Minibinder substitutions against an Actinomycetes DUF3558 domain-containing protein

The binder covers a face of this DUF3558 domain-containing protein made up of strands, the loops around them and one side of a helix, where aromatic and aliphatic side chains mix with acidic and polar ones. The 63-residue minibinder meets it mainly with a helix, the following loop and its third strand. All structures and changes in binding are computed, and none has been checked by measurement.

Target sequence: MPEPPTAVTGIPVSWIERTTQGWPDSDGHGATMPVLGRGDCLLADAPPELLGRTAEITDVGWGPYGDDSASDTAFRYVCDLWAPDAYAGSLQLIKTGSDDQARETVEQFTDQPSTDVQDNSVETVQSGELDVQVLSRWYPTNPQGEYQALYFDEAAGAIAVLEVNSLDEDQYGQLSPRQVADALVASFSES

Starting binder, the first lead: MILIIYFYYPRGGEEKEVTVTLDIDDDLTDKEIKKIALAEKAKIKRKLSQFNVSYVYEVVEKQ

Predicted complex (target, then binder):
């Protein structure tokens, strides 16, 4: 019998513990925007596989979330993902200051209609037992795309977001909402 | 060349716009210009505390 897989049930406690422990002494605390620098990502050791072998996690750090840059409880932690030829996306954790803030954030994310300059679709993808909201966005005028997968962990008071950018129609078409949702959830498996 | 990037984001039930203008080298390819615009998107998303940011850009010649 193969060993049962370890089920992913939500955002890892280690993500929340590491980022919360670092927040008060970070350069981002008291700043008006995230302060990033070279360093190890507290969320993942490596970029999601869907970004390919040449992508790197290069810039990491904390920033405020919401209006209170010195908040004891609300912050964001960002890991930027770079390929040699472009900003490939980001992996971030948002620790929210209240249930209302978290729900407003999720609501804002899911309410992204298409416009004259962008084609948007937001859908819920079930990855394992987790419901992930996925934005698919195509820019027809400057042909390129992006996917964002968002998971709100209500029990943890936290939101995880994976952004993946595509430089052209071929890169965009090679990905799917399911792949990006699965990549976010896979990142919750600690190495 | 002049790269003009129009960023859009929601606030208070309205779509807001922020414009970034950059002086860029005349000999950049379309792909290189896309890379610059993506880097500016990363910066503006952090500045606005938003992941709900979209954009369009254009390139114009300098006089």
């Amino acid at each position: 019998m193969p060993e049962p897989p370890t089920a992913v049930t939500g955002i890892p406690v280690s993500w929340i513990e590491r980022t919360t422990q670092g927040w008060p002494d970070s350069d981002g605390h008291g700043a008006t925007m995230p302060v990033l620098g070279r360093g190890d990502c507290l969320l993942a050791d490596a970029p999601p596989e869907l970004l390919g072998r040449t992508a790197e996690i290069t810039d990491v750090g904390w920033g405020p979330y919401g209006d209170d840059s010195a908040s004891d409880t609300a912050f964001r932690y960002v890991c930027d993902l770079w390929a040699p030829d472009a900003y490939a996306g980001s992996l971030q954790l948002i620790k929210t200051g209240s249930d209302d803030q978290a729900r407003e954030t999720v609501e804002q994310f899911t309410d992204q209609p298409s416009t004259d300059v962008q084609d948007n679709s937001v859908e819920t993808v079930q990855s394992g037992e987790l419901d992930v909201q996925v934005l698919s966005r195509w820019y027809p005028t400057n042909p390129q795309g992006e996917y964002q997968a968002l998971y709100f962990d209500e029990a943890a008071g936290a939101i995880a977001v994976l952004e993946v950018n595509s430089l052209d129609e071929d890169q965009y078409g090679q990905l799917s909402p399911r792949q990006v949702a699965d990549a976010l959830v896979a990142s919750f498996s600690e190495s | 060349m002049i790269l003009i990037i129009y960023f859009y984001y929601p606030r208070g039930g309205e779509e807001k716009e922020v414009t970034v203008t950059l002086d860029i080298d005349d000999d950049l390819t379309d792909k290189e210009i896309k890379k610059i615009a993506l880097a500016e998107k990363a910066k503006i998303k952090r500045k606005l505390s938003q992941f709900n940011v979209s954009y369009v850009y254009e390139v114009v010649e300098k006089q």

Step 1. F51W with Y57Q is predicted to leave a far weaker binder than the current lead. The binder's loop residue Phe51 sits among target Ile94, Thr105, Phe109 and Leu150, while its strand residue Tyr57 rests on target Asn142 and makes a backbone hydrogen bond to it. The variant has no reliable pose. Tryptophan may be too bulky, or glutamine a poor substitute for the ring.

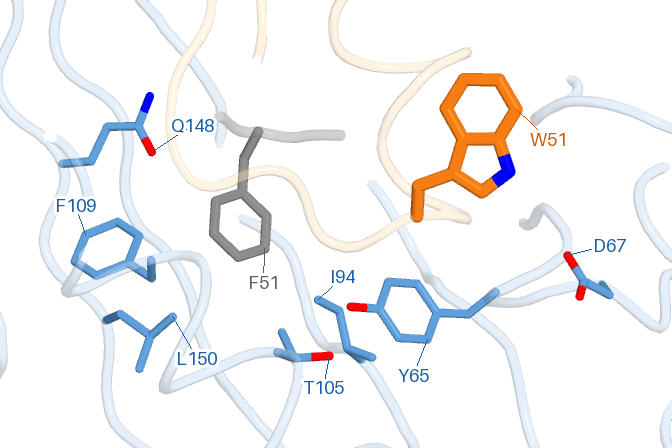
F51W overlaid on the earlier pose near target Ile94, Thr105, Phe109 and Leu150, with the old side chain gray, the new one orange and target residues blue. Only one of the repeated predictions is pictured each time, with dashes for its possible hydrogen bonds; the text goes by what most predictions agree on, which may be fewer bonds.

Step 2. Introducing A42L and N52T lowers predicted affinity. Ala42 in the binder's helix fits against target Tyr87, whereas leucine loses that contact and only brushes other residues, perhaps for lack of room. Binder Thr52 touches target Gln112 as asparagine does. The pair is dropped.

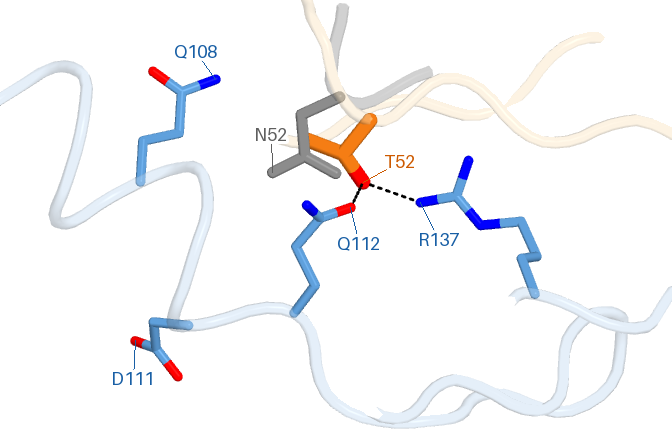
N52T near target Gln108, Asp111, Gln112 and Arg137.

Step 3. In the modelled complex, the S54Q, Y57N variant binds far less favorably than the current lead. On the binder's third strand, Ser54 hydrogen-bonds to target Gln118 and touches Arg137 and Tyr139, while Tyr57 meets target Asn142. No dependable pose emerges, so neither substitution can be singled out.

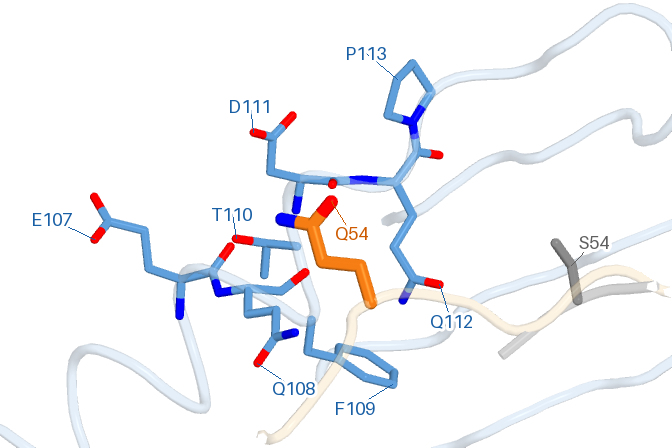
S54Q overlaid on the earlier pose near target Gln108, Phe109, Asp111 and Gln112.

Step 4. Checked computationally, R46I with S54V looks like a major downgrade. Arg46 in the binder's helix lies along target Pro34 and Leu36 and forms a salt bridge with Asp80. Isoleucine cannot pair with that acid, and valine cannot make the binder's Ser54 side-chain hydrogen bond. Either loss could explain why no convincing pose is found.

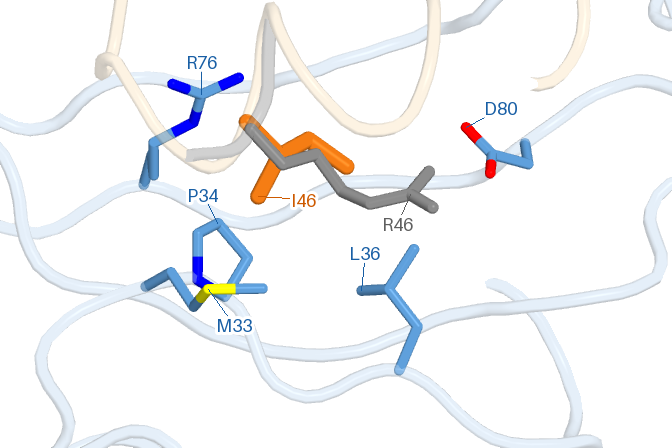
R46I overlaid on the earlier pose near target Pro34, Leu36, Arg76 and Asp80.

Step 5. With K41H and Q50N in place, the target is predicted to be engaged about as well as by the current lead. Binder Lys41 forms salt bridges with target Glu146 and Glu163 and a hydrogen bond with Asn165; histidine only grazes Tyr139 and Glu146. Binder Lys45 picks up Glu146, which may compensate. Loop position 50 makes little contact either way. The lead is unchanged.

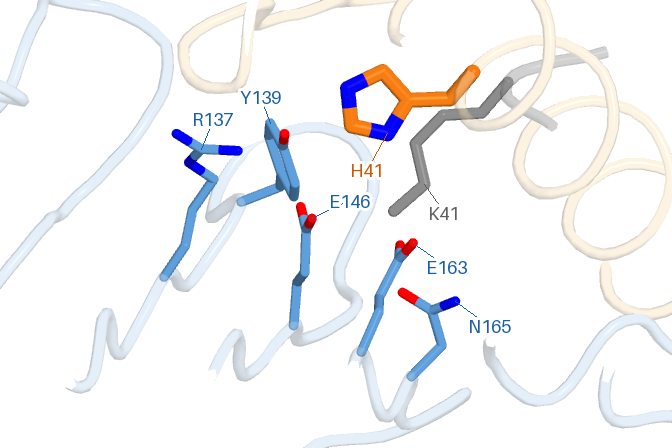
K41H near target Tyr139, Glu146, Glu163 and Asn165.

Step 6. Flag on K41T with Y57N: a large predicted affinity loss, with no trustworthy pose. Threonine is too short and uncharged to replace the salt bridges of binder Lys41, but step 5 tolerates losing those. Suspicion falls more on binder Tyr57, whose replacement features in three failed poses, though never alone.

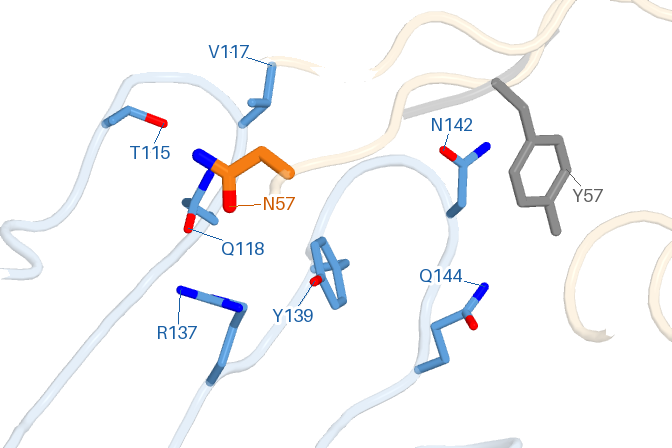
Y57N overlaid on the earlier pose near target Val117, Tyr139, Asn142 and Gln144.

Step 7. K31E with V53T is expected to leave a stronger binder. Both positions are marginal before and after, helix residue 31 near target Leu167 and loop residue 53 near target Arg137 and Tyr139. Binder Lys34 and Lys35 gain packing on target Leu167, while binder Phe51 and Ser54 lose some elsewhere. The contacts do not clearly explain the gain. This variant becomes the current lead.

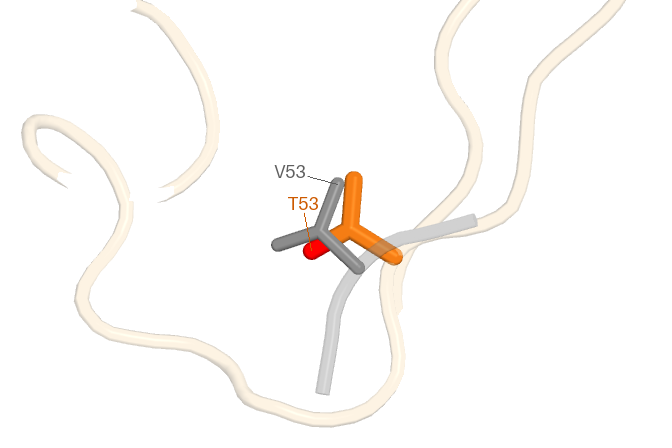
V53T, with no target residue close enough to draw.

Step 8. Introducing K43F and S54L sharply lowers predicted affinity, and the pose becomes uncertain. Lys43 in the binder's helix only skims target Met33, and binder Ser54 lies against target Gln118. As in step 4, a hydrophobic residue at 54 may suit its largely polar surroundings poorly, though the phenylalanine could also be responsible.

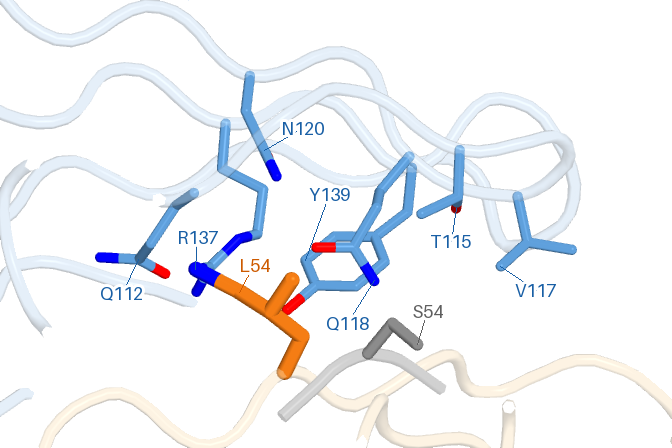
S54L near target Thr115, Val117, Gln118 and Arg137.

Step 9. The A39L, S49N variant is modelled to bind more favorably than the current lead. Ala39 in the binder's helix hardly reaches target Trp82 and Tyr87; leucine packs against both rings. In the binder's loop, Ser49 has no lasting contact, but asparagine rests on target Tyr65, hydrogen-bonds to Arg76 and makes a backbone hydrogen bond to Gln108. Both plausibly fill unused space, and both are carried forward.

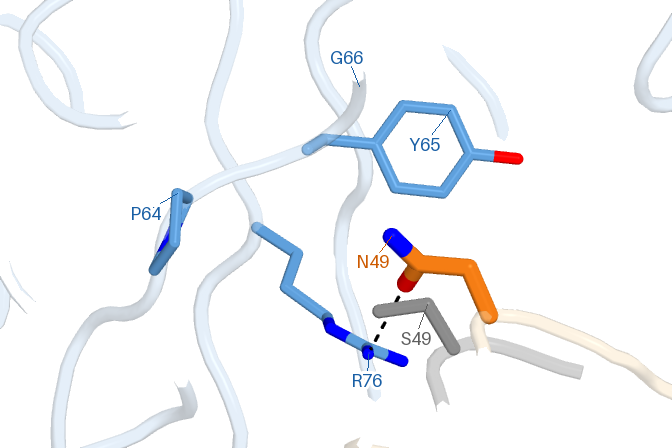
S49N near target Pro64, Tyr65, Gly66 and Arg76.

Step 10. In silico, A42S with F51I looks like a severe downgrade. Serine at binder position 42 loses target Tyr87. Binder Phe51 now packs against target Thr105, Gln108, Phe109 and Val161, with backbone hydrogen bonds to Gln108 and Arg137. Isoleucine has only a backbone bond to target Gln148, suggesting that its short, branched side chain cannot fill the site.

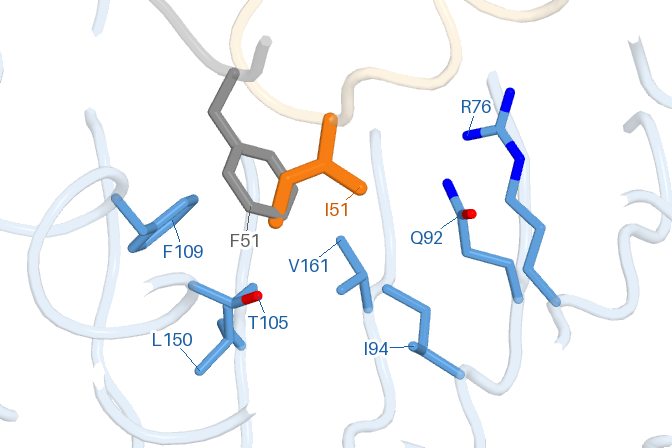
F51I near target Thr105, Phe109, Leu150 and Val161.

Step 11. With N52T and Y55M in place, predicted engagement is worse than for the current lead. Binder Asn52 now hydrogen-bonds to target Gln118 and Arg137; threonine retains only the packing on Gln112. On the binder's strand, methionine still touches target Tyr139 but loses the packing and hydrogen bond that Tyr55 makes with target Gln144. The lost polar contacts probably account for the decline.

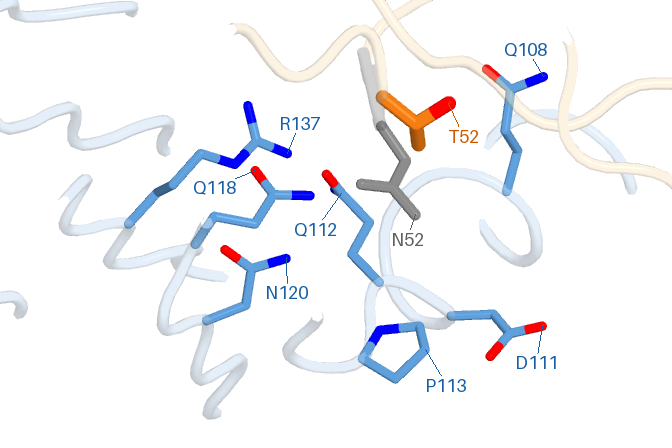
N52T near target Gln112, Gln118 and Arg137.

Step 12. Flag on K35F with A42T: a predicted affinity loss. In the binder's helix, phenylalanine trades the contacts of Lys35 with target Ala86 and Leu167 for Trp82 and Ala88. Threonine loses target Tyr87, as leucine and serine do at this position, which suggests that alanine fits best among those tried.

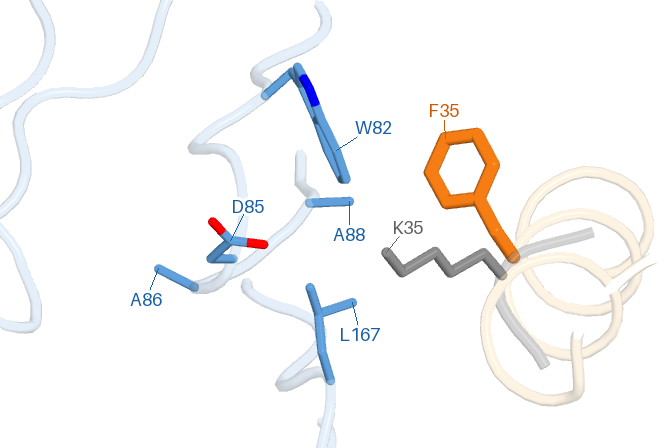
K35F near target Trp82, Asp85, Ala86, Ala88 and Leu167.

Step 13. K41H with S54Q leaves a stronger binder by prediction. Binder position 41 exchanges its salt bridge with target Glu146 for packing on Tyr139. Where binder Ser54 touches only target Gln118, the longer glutamine also packs on Thr115 and Val117 and hydrogen-bonds to Thr115. That reach may supply the gain, although neither substitution is tested alone. The failure in step 3 may therefore reflect Y57N or the earlier background. This variant becomes the current lead.

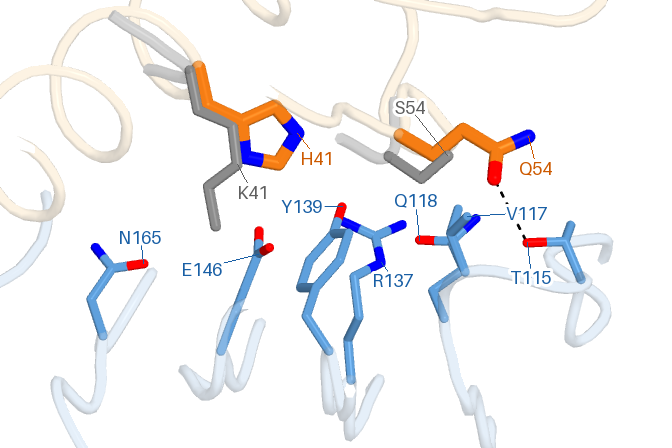
S54Q and K41H near target Thr115, Val117, Gln118, Tyr139 and Glu146.

Step 14. Introducing F51M and Y55S greatly lowers computed affinity. Methionine at binder position 51 keeps both backbone hydrogen bonds and the contacts with target Phe109 and Leu150, but loses Thr105. Serine at binder position 55 scarcely reaches target Tyr139 and loses the hydrogen bond to Gln144. Removing two rings likely leaves both sites underfilled.

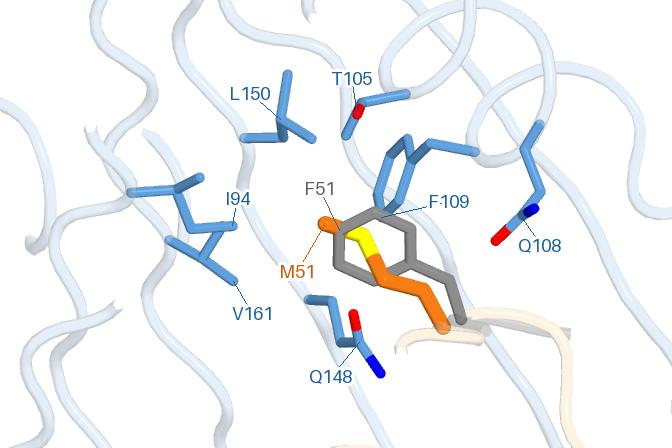
F51M near target Thr105, Gln108, Phe109 and Leu150.

Step 15. In the model, the G12K, T21E variant binds about as favorably as the current lead. Binder positions 12, in a loop, and 21, in the second strand, make no persistent contact with the target before or after, consistent with the neutral result. Neither substitution is kept.

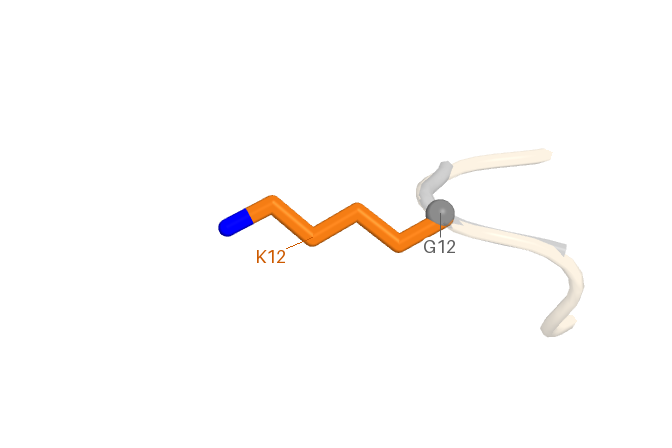
G12K, with no target residue close enough to draw.

The best design overall comes from step 13 and carries K31E, A39L, K41H, S49N, V53T and S54Q. It is predicted to bind far better than the start, and its interface is modelled with confidence.

Final binder: MILIIYFYYPRGGEEKEVTVTLDIDDDLTDEEIKKIALLEHAKIKRKLNQFNTQYVYEVVEKQ

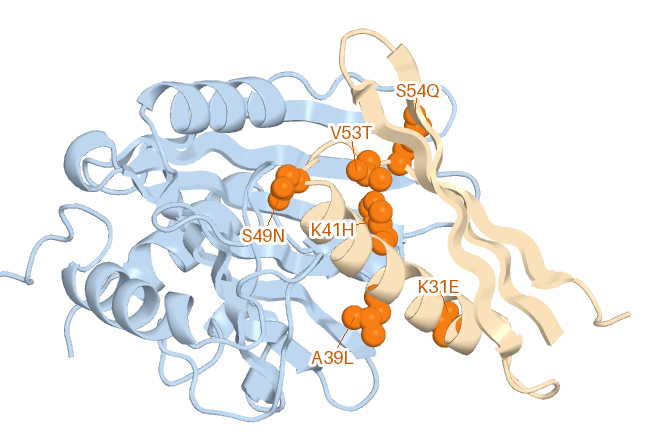
The final complex, with the target pale blue, the binder pale orange and side chains that differ from the start as orange spheres.

Because substitutions come in pairs, single-position preferences remain inferences. On the binder's helix, the predictions favor leucine at 39 against target Trp82 and Tyr87, a small alanine at 42, and histidine at 41 against target Tyr139. Basic residues meet the target's acids: binder Lys35 pairs with Asp85, Lys45 with Glu146 and Glu163, and Arg46 with Asp80.

In the binder's loop and strand, they favor phenylalanine at 51 against target Thr105, Phe109 and Leu150, and tyrosines at 55 and 57 along target Tyr139, Gln144 and Asn142. Amides at 49, 52 and 54 supply hydrogen bonds to target Arg76, Gln118 and Thr115 respectively. The predictions argue against replacing the binder's three aromatic residues at 51, 55 and 57, enlarging Ala42, removing the charge at 35 or 46, or putting threonine at 52 or valine or leucine at 54.